# Mutating an antibody Fv against 3-aminobutyryl-CoA ammonia lyase

Target, 3-aminobutyryl-CoA ammonia lyase: MKSLIRVRIGKNDANYGKNVVDSSKILKLFKDAATEILIKHDGDEGLFRSYDNIEFLAPVYAGDYIEVSGELISFGTTSRKMNFEARKVIQSASDISDSAGEVLLRPIVVCKATGTCVVPKDKQRK

Starting Fv, numbered sequentially along each chain: VH: EVQLVQSGAEVKKPGESLKISCKGSGYTLTTNFIGWVRQMPGKGLEWMGIISIYDSAIRYSPSFQGQVTISADKSITTAYLQWSSLKASDTAMYYCARRNVQAGLHYWGQGTLVTVSS VL: DIVMTQTPLSSPVTLGQPASISCRSSQSLLDKYGSTRLSWLQQRPGQPPRLLIYDVSYRFSGVPDRFSGSGAGTDFTLKISRVEAEDVGVYYCMQNLDGTTTFGGGTKVEIK

Computed backbone of the complex, before any changes:
Amino acid sequence: MKSLIRVRIGKNDANYGKNVVDSSKILKLFKDAATEILIKHDGDEGLFRSYDNIEFLAPVYAGDYIEVSGELISFGTTSRKMNFEARKVIQSASDISDSAGEVLLRPIVVCKATGTCVVPKDKQRK
Amino acid sequence: EVQLVQSGAEVKKPGESLKISCKGSGYTLTTNFIGWVRQMPGKGLEWMGIISIYDSAIRYSPSFQGQVTISADKSITTAYLQWSSLKASDTAMYYCARRNVQAGLHYWGQGTLVTVSS
Amino acid sequence: DIVMTQTPLSSPVTLGQPASISCRSSQSLLDKYGSTRLSWLQQRPGQPPRLLIYDVSYRFSGVPDRFSGSGAGTDFTLKISRVEAEDVGVYYCMQNLDGTTTFGGGTKVEIK
């Protein structure tokens, strides 16, 4: 069970004029990916309960295109454990020419996380 | 597939002008950073500079600033390297290469041999 | 000005034996996007250079898996696990940080 979201990062997501994107933006995208998985698995939006681990591995800047994936890795009666990964797929190439950008030959992992969601038994529709 | 095709070998005398070309084909045209590299006989590689073909933004190596002119014609996807007055020390192989922001100079032309002798 | 220093200058190798080439940068090659901008080029006799490895360890398309790259900080290594006759040539490390490029001095690999 998987989810995939692709988004362009805007300047309004950047912190203090540095163009670096707040880490909270990435975590919101992980939550959106998790909600899709819960709908597919249980027919309910559920609740995001907790993260077990979060690693910020590279900065994200305004103008970057990010792919966020989620995957259901295990589940109990009400718990749904998931892995998340955010990868940069398009990057600025403005070192020579303003506003230039390029598709990366290899996506760069910018964030990884593991988290747990819950769906109460009376909300499970599958 | 990306291809860079350079103009043919040149034999020149000191003081003459020269303009050599590098034409790209077979790739997406949206990101065309073309770098120029000199290789003197029996020597290593020397970066001369880079141009964005679409907007003609240019950056020179300090060692080559003022010695050569890099230019482009975006209508034919072509970059140029030009001397106003060649010296015998300009005898070398000249390569163009496409720059990718992640990989650097990743696709190379076949080279243009320039021979300058008095 | 980033200086790239290669060793050895020449590496005679018996066919089928490994080869190892070192490259040292005068400063970190880590860019603001989280990538280390170190590449390796091969130049066979009479041919233009071609890209082998980028971002320290990633093989470019069409490069045989006997070529591998590694490194940390400012020290980088290219390895050829089993040298073949077609591997004869000069190998260059290349930095591409912040819109500039500099090359190492080259390492000649030849069959003894």

All structures and binding effects were predicted by computation rather than measured.

## Variant 1

The mutations were VH R99K with VL S35R and G99R. Predicted affinity fell far below that of the starting design, which remained the incumbent. Target Asp95 had formed a salt bridge with VH Arg99 and a hydrogen bond with the VL Gly99 backbone. Disturbing both partners may have been costly, but the new complex could not be modelled reliably.

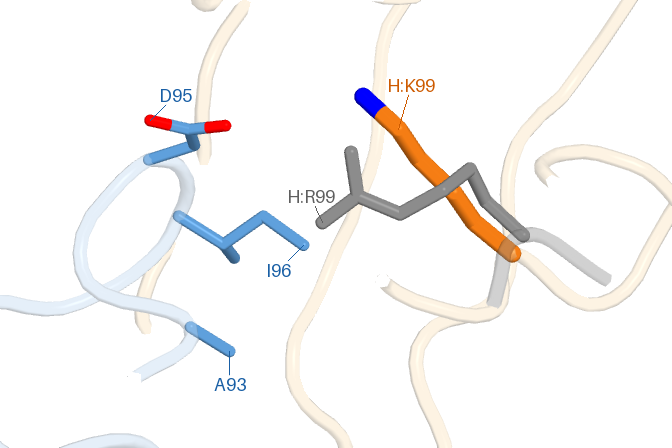
VH R99K near target Ala93, Asp95 and Ile96, with the old side chain gray, the new one orange and target residues blue. In every panel, a dashed line is a polar contact in that particular model; the discussion ignores those that don't recur across predictions.

## Variant 2

With VH A57W and Q102R in place, the binder was predicted to underperform the incumbent badly. VH Ala57 had rested against target Ile96, while VH Gln102 hydrogen-bonded to the backbone of target Leu105 and Arg106. No dependable arrangement emerged; perhaps the larger side chains did not fit.

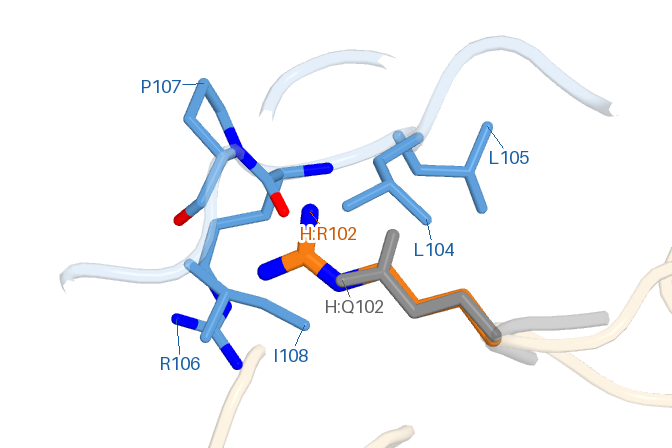
VH Q102R, overlaid on the incumbent's pose, near target Leu104, Leu105 and Arg106.

## Variant 3

For VH T31P and V101F, the prediction was essentially unchanged binding, and neither was kept. VH residue 31 lacked steady contact before and after. VH Phe101 preserved valine's contacts, including its backbone hydrogen bond to target Glu102, and also reached target Gln91 and Asp95. The site apparently had room for a ring.

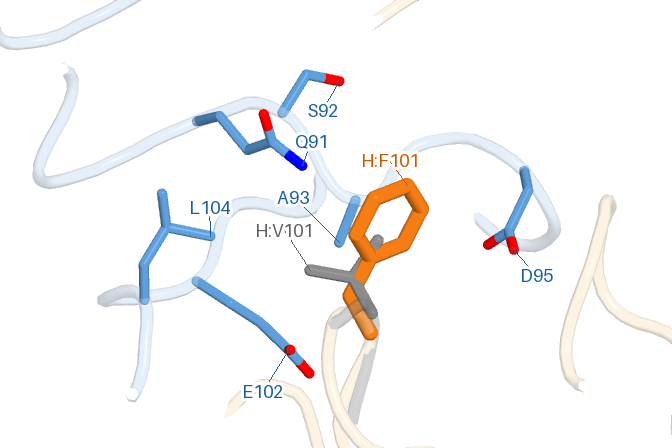
VH V101F among target Gln91, Ala93, Asp95 and Glu102.

## Variant 4

This variant combined VH H106L with VL Y33R and L97V. Predicted affinity held about level, so the incumbent stayed. VH Leu106 packed against target Leu105. VL Arg33 gained a salt bridge to target Asp64 but approached the positive target Lys88, so attraction and repulsion may have cancelled.

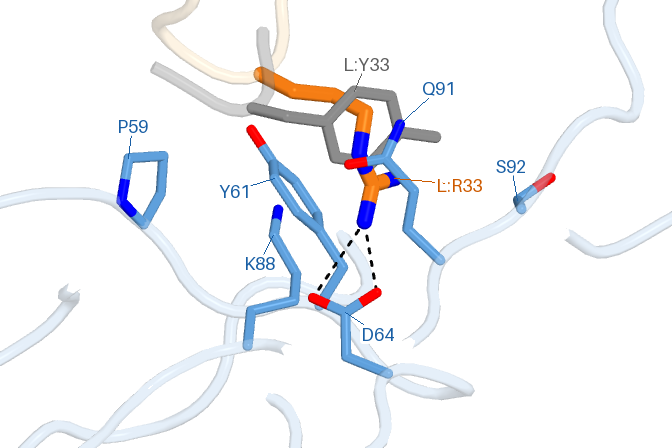
VL Y33R beside target Tyr61, Asp64 and Lys88.

## Variant 5

Carrying VH A57M with VL Y54W and G99I, the binder was expected to underperform the incumbent. The original residues had contacted target Ile96, Arg106 and Asp95, respectively. Every replacement added bulk, suggesting crowding, although the binder's placement was too uncertain to confirm it.

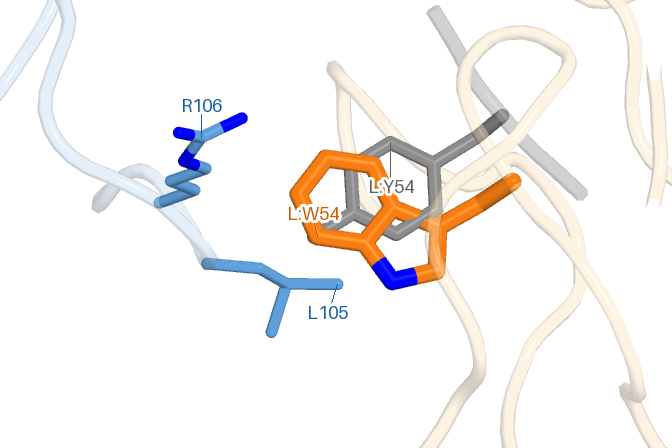
VL Y54W near target Leu105 and Arg106.

## Variant 6

For VH I50Y and R59E, computed binding was much weaker than the incumbent's. Both original side chains had packed against target Ile96. The new contacts were unresolved, but tyrosine may have crowded that residue, or glutamate may have repelled target Asp95.

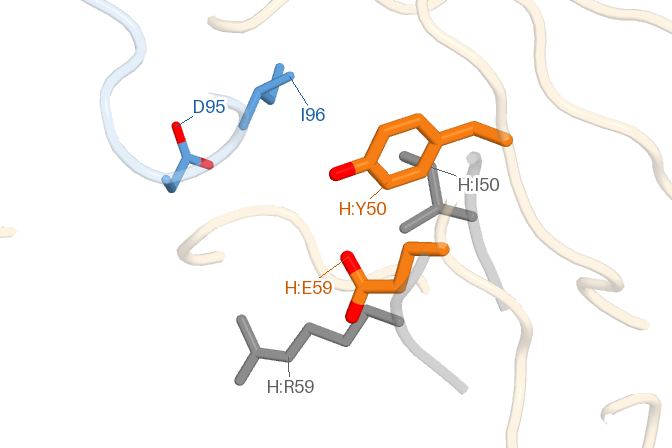
VH I50Y and R59E beside target Asp95 and Ile96.

## Variant 7

Next came VL Y54Q and Y58Q. Predicted affinity worsened sharply. Both tyrosines had lain against target Arg106, and aromatic rings suit arginine's flat, charged end. Losing that support was a plausible cause, though no trustworthy model of the complex resulted.

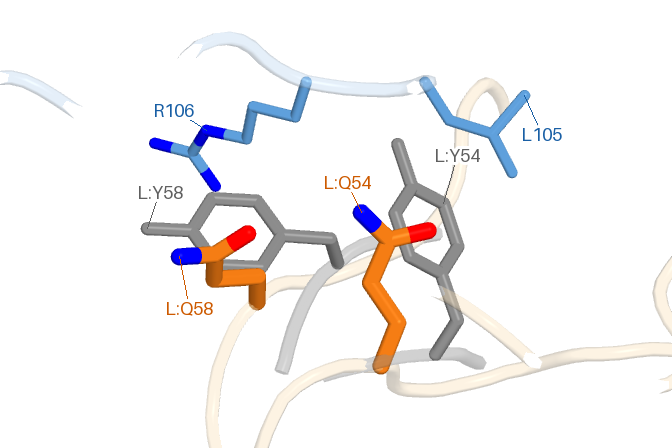
VL Y54Q and Y58Q near target Leu105 and Arg106.

## Variant 8

With VH N100L and VL Y33D in place, the binder was predicted to outperform the incumbent by far, and replaced it. VH Leu100 kept asparagine's contact with target Leu105 and added packing against target Glu102. VL Asp33 only grazed target Tyr61, Lys88 and Gln91, where tyrosine had packed. New hydrogen bonds joined VH Arg59 to the target Asp95 backbone, and the VH Gln102 backbone to target Glu102.

Better nonpolar packing or a negative charge near target Lys88 could have helped, but the two mutations were not tested separately.

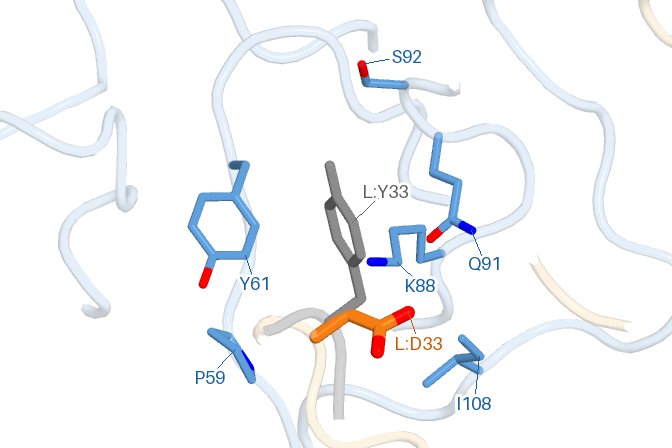
VL Y33D near target Tyr61, Lys88 and Gln91.

## Variant 9

For VH F33D and VL D33P, the prediction was greatly weakened binding. VH Phe33 had covered target Ile96, Ser97 and Ala100; aspartate lost this packing and brought a like charge near target Asp95. VL Pro33 met target Pro59, but the neighboring VL Lys32 lost its backbone hydrogen bond to target Tyr61. Either mutation could have contributed.

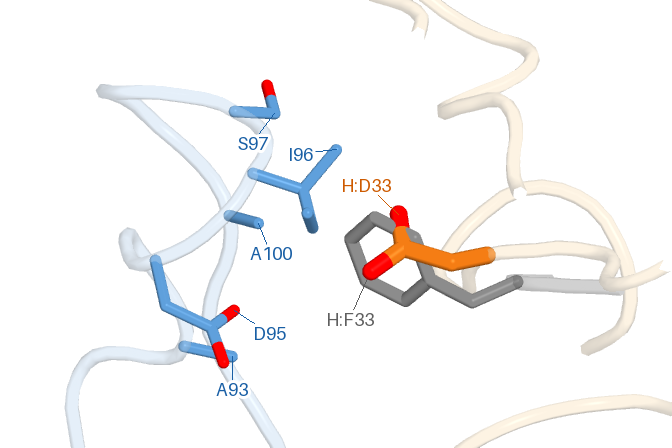
VH F33D beside target Asp95, Ile96, Ser97 and Ala100.

## Variant 10

The mutations were VH T30S, T31S and Y54D. Predicted affinity improved, and all three joined the incumbent. Where the threonines had merely brushed the surface, VH Ser30 packed against target Glu102 and hydrogen-bonded to the target Val103 backbone. VH Ser31 packed against target Ala100 and hydrogen-bonded to the target Gly101 backbone.

Serine keeps threonine's hydroxyl without its methyl group, which perhaps let the loop settle closer. VH residue 54 made no steady contact in either form, leaving its contribution unknown.

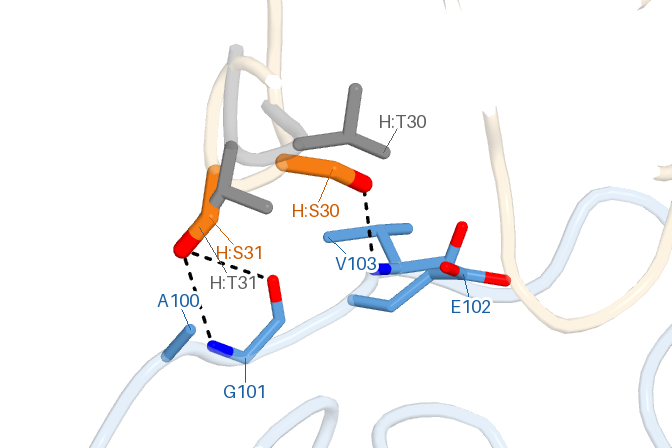
VH T30S and T31S alongside target Ala100, Gly101, Glu102 and Val103.

## Variant 11

With VH S52N and A57V plus VL D33R, the binder was expected to trail the incumbent. VH Asn52 gained a hydrogen bond to target Ser97, while VH Val57 lost alanine's packing there. VL Arg33 again bridged to target Asp64 close to target Lys88. That repulsion, or the loss of VH Ser31 and Phe33 packing against target Ala100, may have outweighed the gains.

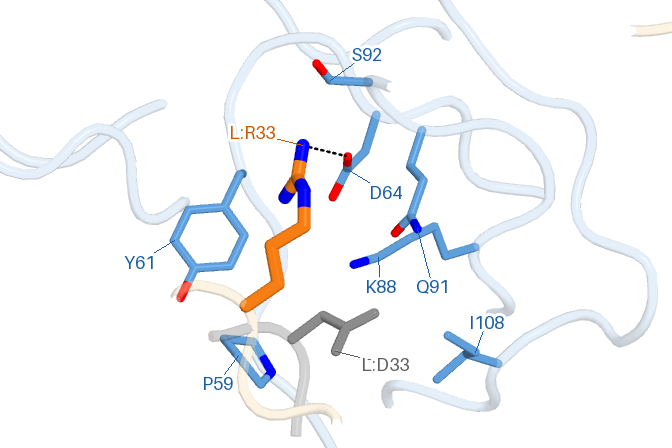
VL D33R beside target Tyr61, Asp64 and Lys88.

## Variant 12

For VH R99G and V101I with VL S35G, computed binding fell far below the incumbent's. VH Ile101 preserved valine's contacts, and VL Ser35 had scarcely touched the target. However, target Asp95 lost both its salt bridge to VH Arg99 and its hydrogen bond to VL Gly99, the likeliest explanation.

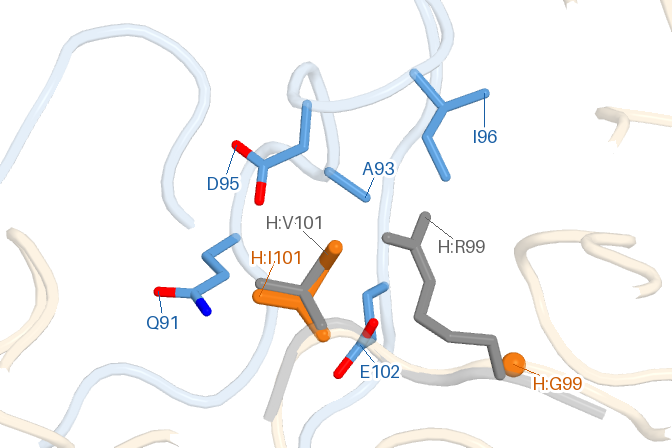
VH R99G and V101I near target Ala93, Asp95 and Glu102.

## Variant 13

This variant paired VH S52Q with V101G. Predicted affinity dropped steeply. VH Val101 had packed against target Ala93 and Glu102, which glycine has no side chain to do. Glutamine might also have crowded target Ser97, but the bound geometry remained uncertain.

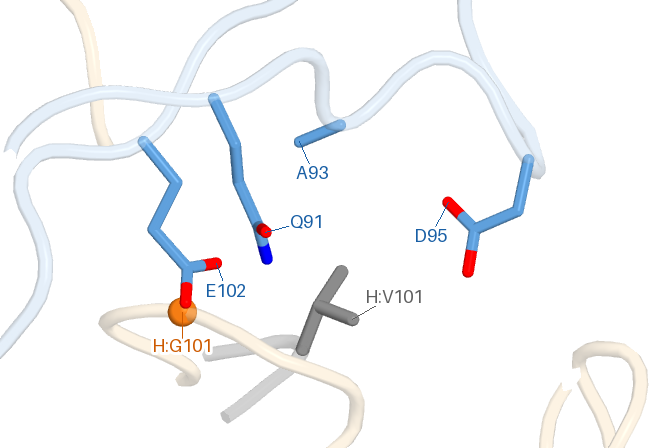
VH V101G, overlaid on the incumbent's pose, near target Ala93 and Glu102.

## Variant 14

With VH D55N and VL D55A in place, the binder was predicted to underperform the incumbent. VH Asn55 retained the hydrogen bond to target Ser97, whereas VL Ala55 gave up the salt bridge to target Arg106. The VL mutation was therefore the more probable cause.

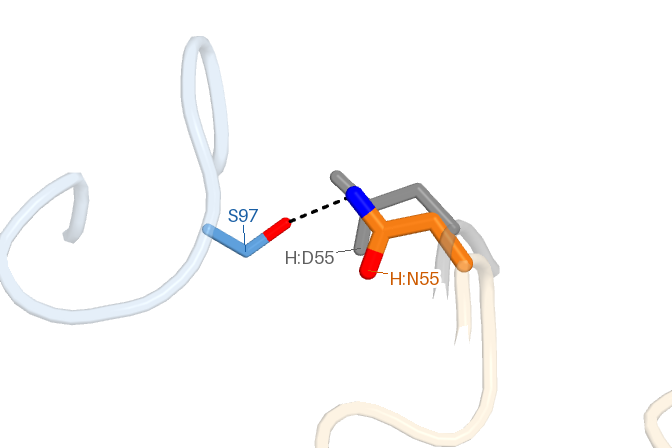
VH D55N beside target Ser97.

## Variant 15

For VH S31T and F33R with VL D33R, the prediction was much weaker binding. VH Arg33 formed salt bridges with target Asp95 and Glu102, and VL Arg33 with target Asp64, again near target Lys88. Meanwhile, VH residues 30 and 31 lost their hydrogen bonds to the target backbone. The new charge pairs apparently could not compensate for a poorer loop fit.

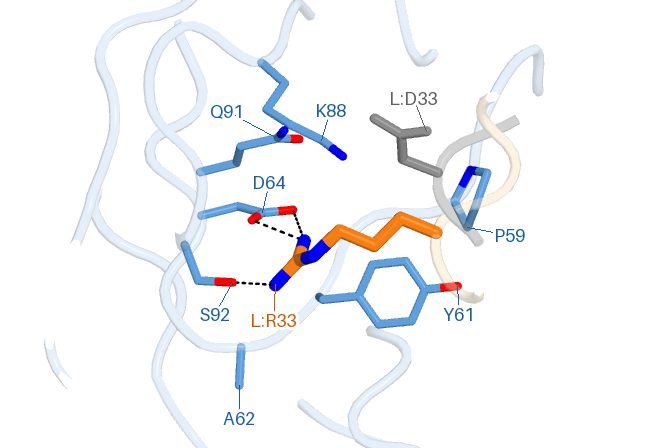
VL D33R among target Tyr61, Asp64, Lys88 and Ser92.

## Variant 16

The mutations were VH I50E with VL G34P and Y58T. Predicted affinity worsened greatly. VH Ile50 had packed against target Ile96, and VL Tyr58 against target Arg106. With no reliable structure, a charge beside a nonpolar residue, a lost ring and a proline-constrained loop all remained possible causes.

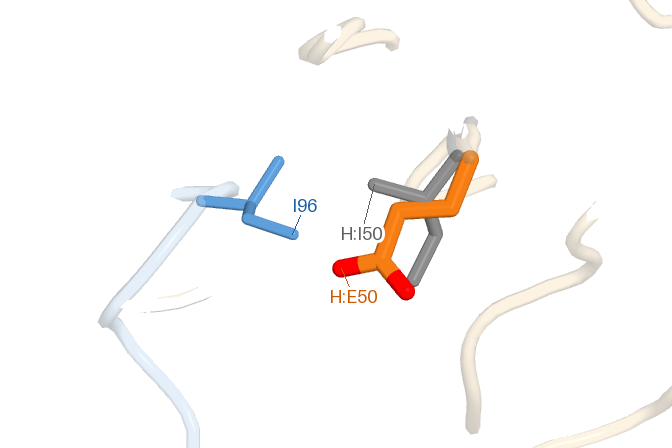
VH I50E, overlaid on the incumbent's pose, beside target Ile96.

## The resulting design

Variant 10 was the best overall, carrying VH T30S, T31S, Y54D and N100L with VL Y33D. Its predicted binding was far better than the starting design's, and its interface was modelled with moderate confidence.

Final sequence: VH: EVQLVQSGAEVKKPGESLKISCKGSGYTLSSNFIGWVRQMPGKGLEWMGIISIDDSAIRYSPSFQGQVTISADKSITTAYLQWSSLKASDTAMYYCARRLVQAGLHYWGQGTLVTVSS VL: DIVMTQTPLSSPVTLGQPASISCRSSQSLLDKDGSTRLSWLQQRPGQPPRLLIYDVSYRFSGVPDRFSGSGAGTDFTLKISRVEAEDVGVYYCMQNLDGTTTFGGGTKVEIK

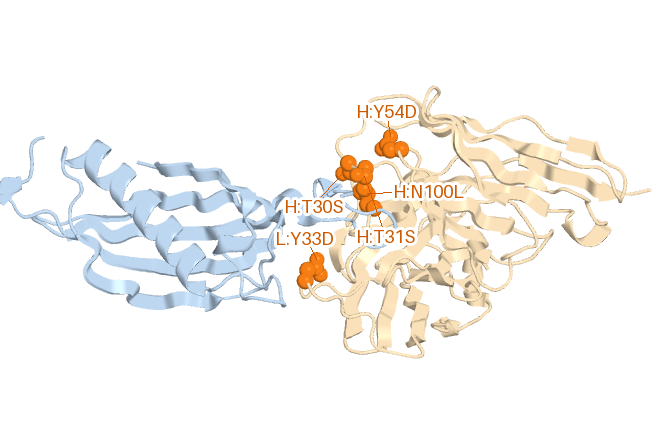
The final complex, with the target pale blue, the binder pale orange and side chains that differ from the start as orange spheres.

## What the predictions favored

Because mutations always came in groups, preferences at single positions were inferences. Around target Ile96, the predictions favored nonpolar packing from VH Phe33, Ile50 and a small Ala57, with VH Arg99 and the VL Gly99 backbone holding target Asp95. Target Arg106 was best served by the rings of VL Tyr54 and Tyr58 and the negative charge of VL Asp55.

Along target residues 100 to 106, they favored small hydroxyl side chains at VH 30 and 31, leucine at VH 100, a hydrophobic residue at VH 101, and glutamine at VH 102 to bond with the target backbone. Aspartate suited VL 33, near target Lys88, at least in combination with VH Leu100.

The changes to avoid were added bulk or new charges around target Ile96, removal of the partners of target Asp95 and Arg106, and new salt bridges gained at the expense of close packing and backbone hydrogen bonds.